# Fitting a nanobody to an SRPBCC family protein

The surface this nanobody covers is a patchwork of helices, strands and loops, rich in aromatic side chains with polar and charged ones scattered among them. It belongs to an SRPBCC family protein from Actinomycetes.

Target sequence: MRKKLITEVSGVVAAPVDRVWRALLDDRPRYEMKTELGEHTVAYQGGWWYRGEWAVVADPEGTRVIHRVYDVAERLSWAVTLVNKFFHGFDEQTRRSFAEGLARIGERLGCAARLT

Starting nanobody: QVQLVESGGGLVQAGGSLRLSCAASGFTLSDHNTAWYRQAPGKEREWVAAISLNSDATRYADSVKGRFTISRDNAKNTVYLQMNSLKPEDTAVYYCNVIRLGSGLFAENYWGQGTQVTVSA

Predicted starting complex, target first:
């Protein structure tokens, strides 16, 4: 199955990678999604179009958290322009949710968190 | 207390029409993409139609294009599926689905309980 990048957001949490990674995993969804776990990466995939991927990497100010959202629905009948119009406004929703999630991790770890 | 509730299914003769409703509570449907799926006995759940947030765009599976229309009434927080020219192969349980963003770091995947549509020859 091919995937199309819809949006990407990132931020920095002022804590070591392993602490941020554990905090991210502890924040797992209340509703079950198909989960793919790698080395400092995790992906959750719903039953229709949604695939969310998260990664953490070292950053001079702590840990960079990268989140990418993909459309994984079958798209053979969809033109690229129509797919982009279908998800308009989605970037802002994703950025807002991500900011709230980073702030929660920062609060739990007692450190700064910011969007980049 | 996020909930999706489908209604409007029933038994109808081929060529007939039904309108399905998917009513949401606990969140605002117009902030999210909403899809209809269906599942016939012994088959995998298949996508039928979708409506984008703010109703800017709609999409349909080829098997229903021209016969089904998805729409949303924001005042009622409800998405509809108008089904015309129904065929026996449209017989299935119909589900609405929302991937909800904005409640936390991770998205949430919601399904309704489904409503049965039966089309007799």
């Amino acid at each position: 199955m091919r995937k199309k990048l819809i949006t990407e957001v990132s931020g920095v949490v002022a804590a070591p990678v392993d602490r941020v990674w554990r905090a991210l995993l502890d924040d797992r969804p209340r509703y079950e999604m198909k989960t793919e776990l790698g080395e400092h990466t995790v992906a959750y995939q719903g039953g229709w179009w949604y695939r969310g991927e998260w990664a953490v990497v070292a950053d001079p100010e702590g840990t960079r958290v990268i989140h990418r959202v993909y459309d994984v629905a079958e798209r053979l009948s969809w033109a690229v322009t129509l797919v982009n119009k279908f998800f308009h406004g989605f970037d802002e929703q994703t950025r807002r949710s991500f900011a709230e999630g980073l702030a929660r991790i920062g609060e739990r770890l007692g450190c700064a968190a910011r969007l980049t | 207390q996020v909930q999706l509730v489908e209604s409007g299914g029933g038994l109808v003769q081929a060529g007939g029409s039904l309108r399905l409703s998917c009513a949401a509570s606990g969140f605002t449907l117009s902030d999210h993409n909403t899809a209809w799926y269906r599942q016939a006995p012994g088959k995998e759940r298949e996508w039928v139609a979708a409506i984008s947030l703010n109703s800017d765009a709609t999409r349909y599976a080829d098997s229903v294009k021209g016969r089904f229309t998805i729409s949303r009434d924001n005042a009622k927080n409800t998405v509809y599926l108008q089904m015309n020219s129904l065929k026996p192969e449209d017989t299935a349980v119909y589900y609405c689905n929302v991937i909800r963003l904005g409640s936390g770091l991770f998205a949430e995947n919601y399904w309704g309980q489904g409503t049965q549509v039966t089309v007799s020859a």

All structures and binding effects here are computed, not measured at the bench. Numbering runs sequentially along each chain, without an antibody scheme. Each step makes substitutions in the binder and is compared with the reference, the best design so far.

## 1. N33→S + E108→T

Checked in silico, N33→S + E108→T looks like a wash. In CDR1, the first binding loop, serine keeps asparagine's contact with target F86 but lets go of W48. In CDR3, threonine rests against target Y31 as glutamate did.

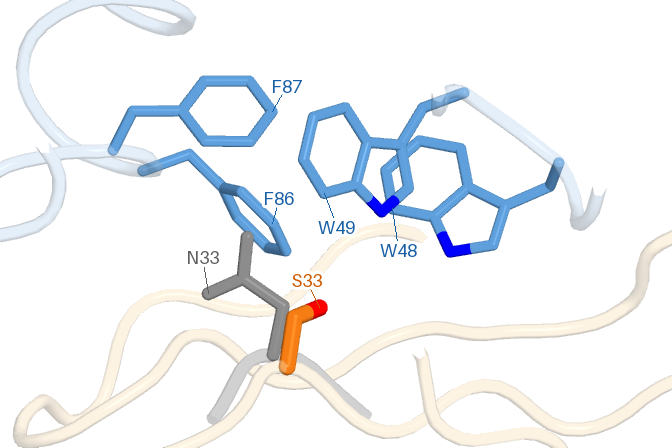
N33→S near target W48, W49, F86 and F87, with the old side chain gray, the new one orange and target residues blue. The close-ups each come from a single predicted structure, whose polar contacts are dashed; the text goes by what most predictions agree on, which may be fewer bonds.

## 2. S55→N

The S55→N substitution leaves the binder's predicted affinity about the same. Neither side chain at this CDR2 position makes lasting contact with the target, which probably explains the indifference.

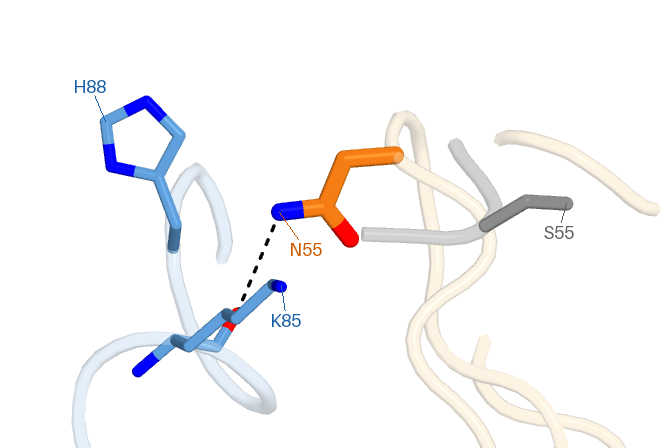
S55→N with target K85 and H88.

## 3. A35→I + L105→Y

A35→I + L105→Y is predicted to be strongly unfavorable. In the reference, binder A35 sits against target W48, and binder L105 against target F98 and G101. The variant cannot be placed reliably. Both replacements are bulkier, so crowding is plausible at either site.

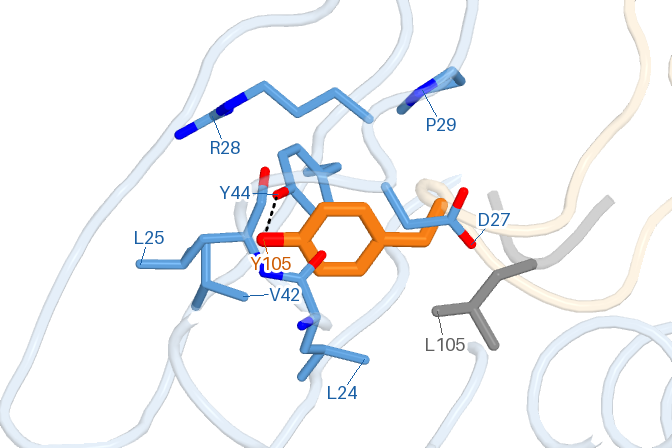
L105→Y with target L24, D27, P29 and Y44.

## 4. S52→N + A107→I

With S52→N + A107→I, the modelled association seems to hold. Asparagine stays against target F86 and adds hydrogen bonds to the backbone of K85 and F86, while isoleucine reaches target M33 as well as Y50. Binder D56 gains a backbone hydrogen bond to target K85, but binder Y37 loses its bond to target G47. The added contacts bring no clear benefit.

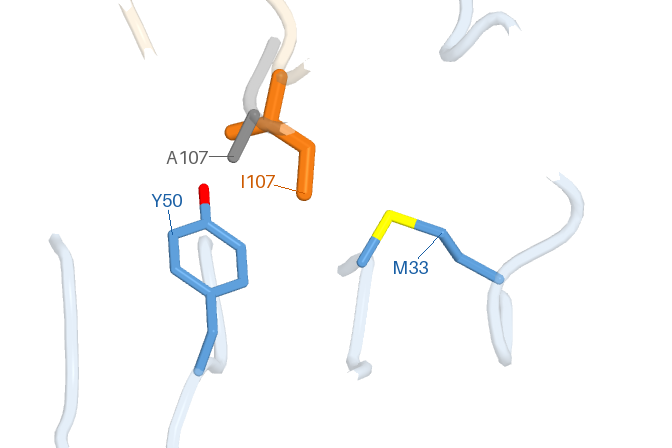
A107→I with target M33 and Y50.

## 5. N97→M

Carrying N97→M, the binder is expected to engage the target less readily. The original asparagine only grazes target W48, and the variant has no dependable placement. The longer methionine may fit poorly at the base of CDR3, but the contacts do not settle it.

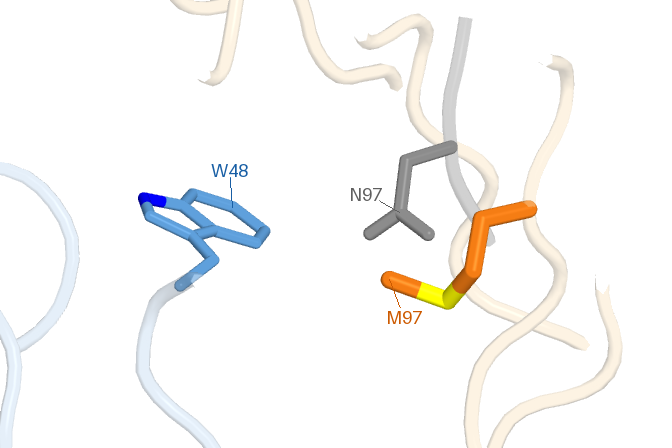
N97→M with target W48.

## 6. F106→I + E108→K

Following F106→I + E108→K, computed binding is essentially unaltered. Binder F106 nestles among target L24, D27, R28, P29, Y44 and W54. Isoleucine gives up L24 and R28, while binder L105 picks up target W54, perhaps compensating. Lysine leaves target Y31 and merely brushes D27 and M33.

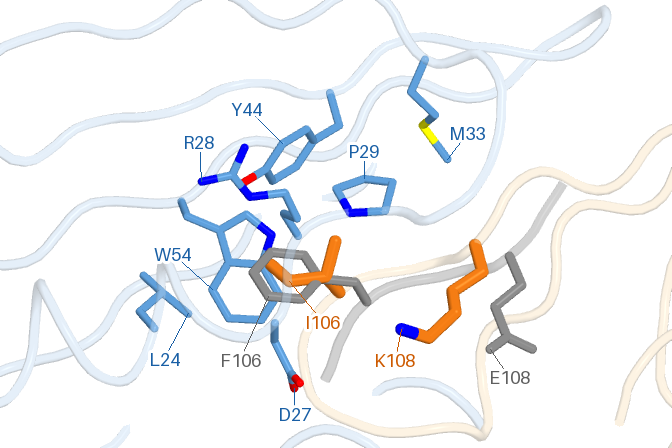
F106→I + E108→K with target L24, D27, P29, M33, Y44 and W54.

## 7. I99→L + Y110→G

In silico, I99→L + Y110→G looks like a major downgrade. Binder I99 originally leans on target W49 and Y50, and binder Y110 on target Y31. No trustworthy complex emerges for the variant. Glycine removes a ring and could loosen CDR3, though this pair cannot separate the two effects.

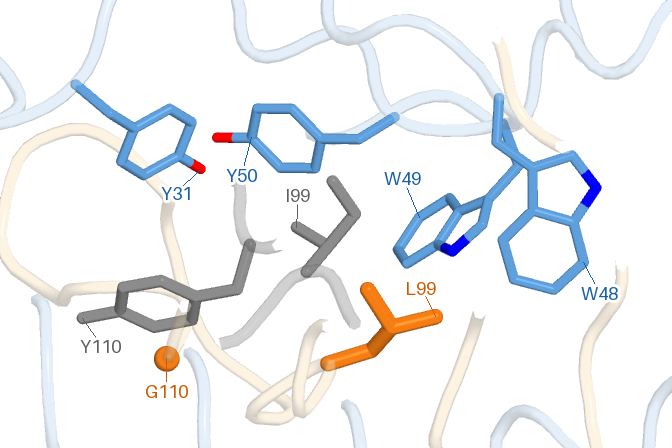
I99→L + Y110→G with target Y31, W48, W49 and Y50.

## 8. R59→P + N109→K

The R59→P + N109→K change decreases predicted affinity. In the reference, binder R59 lies along target W78, L82 and F86, and binder N109 meets target M33. The new arrangement is uncertain. Proline could distort the backbone, or lysine's charge could sit poorly beside methionine.

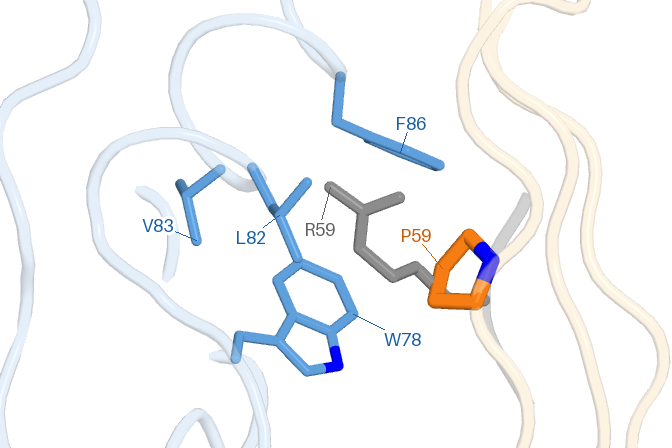
R59→P, laid onto the earlier design's pose, with target W78, L82, V83 and F86.

## 9. D56→V

For D56→V, the prediction is no real effect. Aspartate skims target K85 and H88, and valine skims only K85, so the negative charge seems to contribute little here.

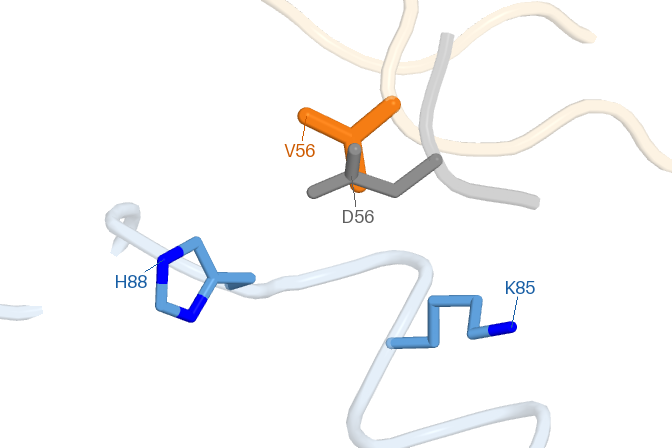
D56→V with target K85 and H88.

## 10. N33→F + L53→N

With N33→F + L53→N, the computed association appears steady. Phenylalanine keeps target F86 and trades W48 for W49, F87 and F90. Asparagine turns a glancing contact with target Q93 into a hydrogen bond, while binder R59 slips off target L82. The starting design remains the reference.

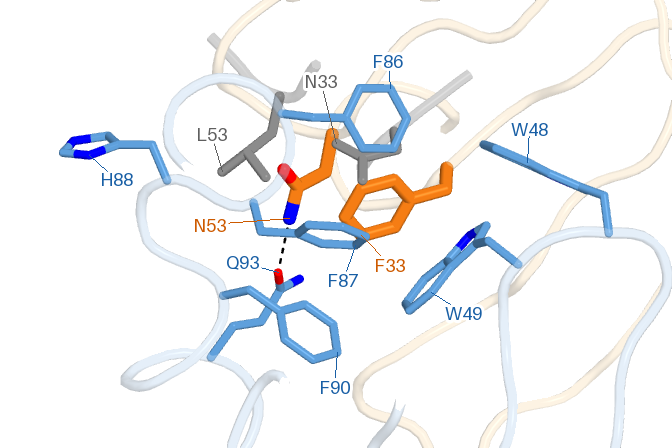
N33→F + L53→N with target W48, W49, F86, F87, F90 and Q93.

## 11. L101→Y + N109→Y

Given L101→Y + N109→Y, the nanobody is predicted to bind far more readily. Where leucine met only target F90, binder Y101 also reaches target Y50, H67, V69, T94 and S97, hydrogen-bonding to Y50 and H67. A ring tipped with a hydroxyl seems well suited to this partly polar pocket. Binder Y109 keeps target M33, adds Y31 and bonds to the G47 backbone.

Nearby contacts shift too: binder S103 gains hydrogen bonds to target S97 and E100, while binder Y37 and G102 lose theirs. The credit belongs to the pair, which becomes part of the reference.

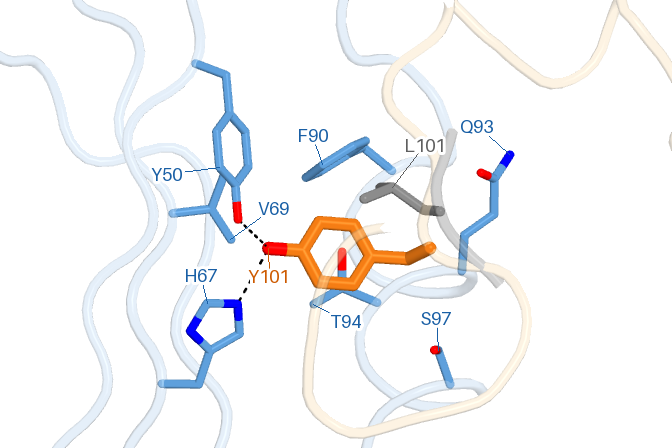
L101→Y with target Y50, H67, V69, F90, T94 and S97.

## 12. F106→Y

After F106→Y, modelled binding is much as before. The ring keeps its neighbors and gains a hydrogen bond to the backbone of target L24. Possibly offsetting this, binder L105 loses contact with that leucine, and binder H32 loses a bond to target Q93.

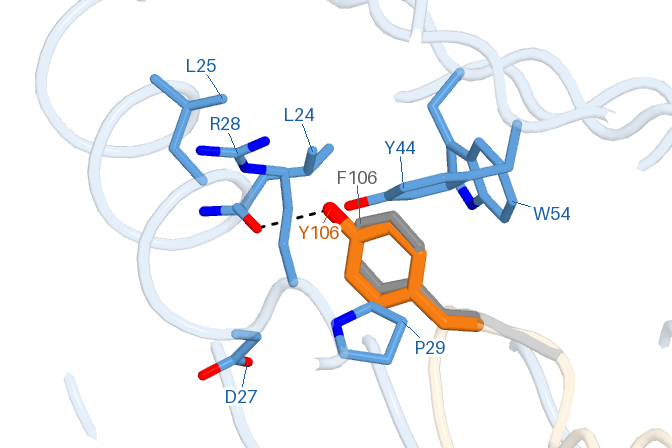
F106→Y with target L24, D27, R28, P29, Y44 and W54.

## 13. D56→T + F106→L

Computationally, D56→T + F106→L looks like a steep downgrade. Binder D56 rests on target K85 in the reference, and binder F106 fills the site around target Y44 and W54. The variant finds no convincing fit. Losing the ring is an incomplete explanation, since isoleucine is tolerated there in step 6. Side-chain shape, the threonine or the changed reference could matter.

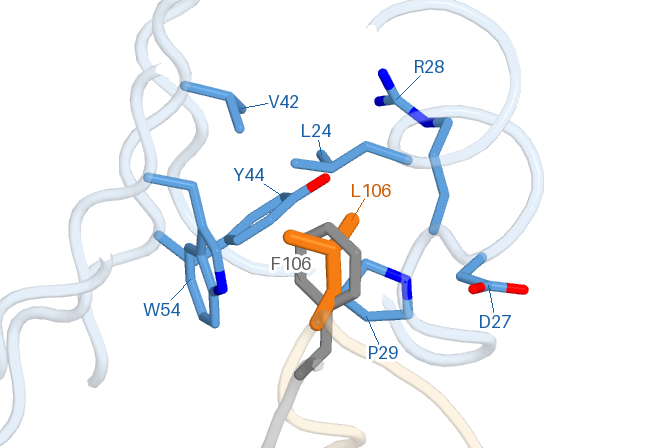
F106→L with target L24, P29, V42, Y44 and W54.

## 14. I99→L

On its own, I99→L increases predicted affinity and joins the reference. Isoleucine by now contacts only target Y50, whereas leucine touches W49, Y50 and F90. Branching farther from the backbone may fit these rings better, even though binder H32 and N33 lose hydrogen bonds. This casts suspicion on Y110→G in step 7, although the background differs.

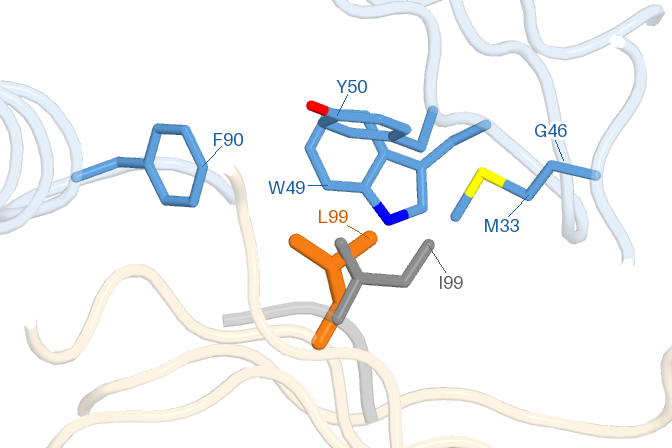
I99→L with target W49, Y50 and F90.

## 15. N33→I + S52→N

N33→I + S52→N is computed to be favorable, and both are carried forward. Isoleucine settles against target W49, F86, F87 and F90, an oily cluster that asparagine scarcely reached. Binder N52 again adds hydrogen bonds to the backbone of target K85 and F86. Similar contacts bring no gain in steps 4 and 10, so the benefit may depend on the combination or its surroundings.

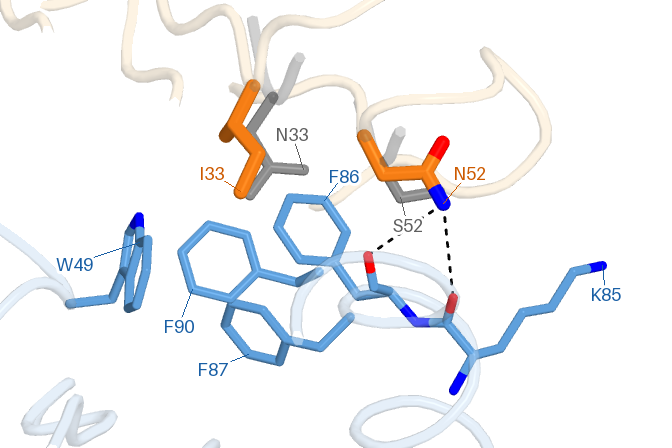
N33→I + S52→N with target W49, K85, F86, F87 and F90.

## 16. D31→E + A107→T

With D31→E + A107→T, the modelled association seems to deteriorate sharply. Binder position 31 keeps its backbone hydrogen bond to target Q93. Threonine exchanges alanine's backbone bond to target Y31 for packing and a hydrogen bond with Y50. Meanwhile binder Y101 loses target H67 and V69, suggesting that threonine may disturb the tyrosine's seat, though its effect is not isolated.

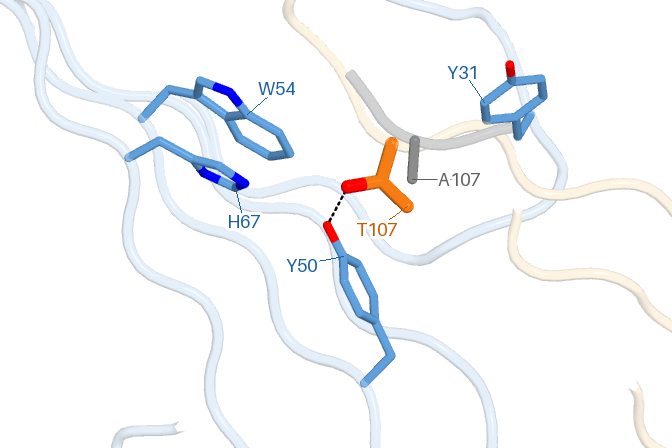
A107→T with target Y31, Y50, W54 and H67.

## 17. R59→K + L105→R

Bearing R59→K + L105→R, the nanobody is expected to bind far less readily. Lysine keeps target W48 and F86 but drops W78 and L82. Binder L105 had occupied a hydrophobic patch formed by target L24, F98, G101, L102 and I105. Arginine instead lies near target R30 and R104, where like charges probably repel. Binder Y101 also loses packing against target Y50, H67 and V69.

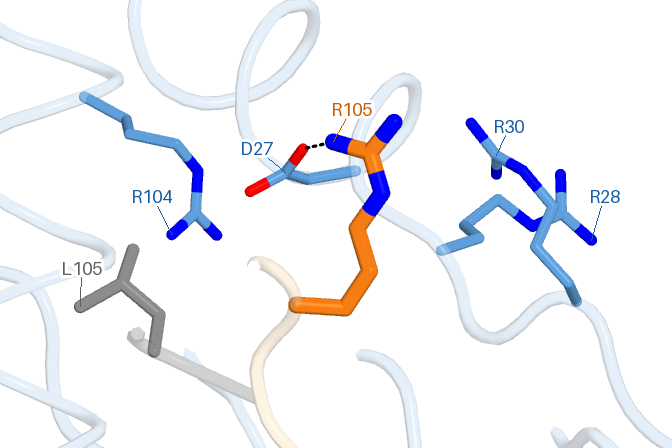
L105→R, with the old binder laid onto the new pose, beside target D27, R28, R30 and R104.

## 18. G104→L

Following G104→L, predicted binding is greatly reduced. Glycine's backbone hydrogen-bonds to target S97, whereas leucine loses that grip and just brushes target D27. Binder L99 comes off target F90, and binder Y101 loses packing on target Y50 and V69. The loop probably needs glycine's small size or flexibility to lie against the helix.

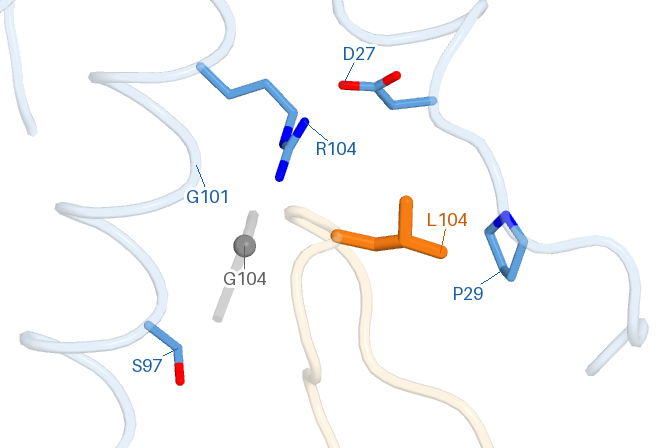
G104→L with target D27, P29, S97, G101 and R104.

## The final design

The best design comes from step 15. It carries N33→I + S52→N + I99→L + L101→Y + N109→Y and is predicted to bind far better than the start, with a confidently modelled interface.

Final sequence: QVQLVESGGGLVQAGGSLRLSCAASGFTLSDHITAWYRQAPGKEREWVAAINLNSDATRYADSVKGRFTISRDNAKNTVYLQMNSLKPEDTAVYYCNVLRYGSGLFAEYYWGQGTQVTVSA

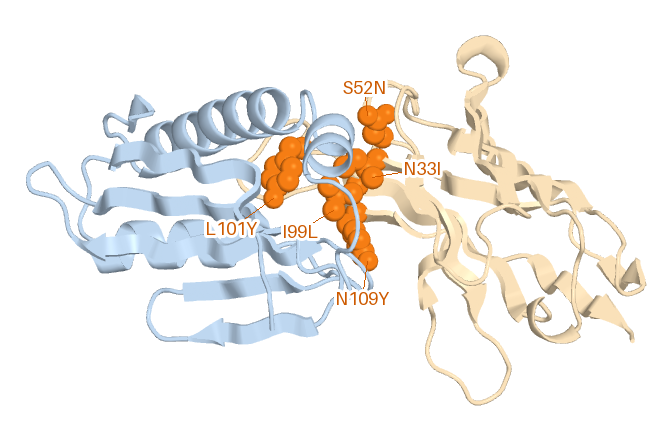
The whole final complex, with the target pale blue, the binder pale orange and side chains that differ from the start as orange spheres.

## What this target wants

The predictions favor a CDR3 that matches hydrophobic shape and supplies well-placed hydrogen bonds. That means leucine at 99 against the target's aromatic rings, tyrosine at 101 reaching target Y50 and H67, and tyrosine at 109 over target Y31 and M33. Between them, the models prefer glycine at 104, leucine at 105, and phenylalanine or tyrosine at 106.

Elsewhere, they favor hydrophobic isoleucine at binder position 33 together with a backbone-bonding asparagine at 52. Binder Y37, W47, A50 and R59 cover target W48, while binder positions 55 and 56 each tolerate a lone substitution.

The clearest thing to avoid is bulk at 104. Arginine or tyrosine at 105, replacing R59, threonine at 107, leucine at 106 and glycine at 110 are also suspect, though each appears only in a pair. Wherever a losing variant can be placed, binder Y101 has lost part of its packing, so the predictions favor keeping that tyrosine seated.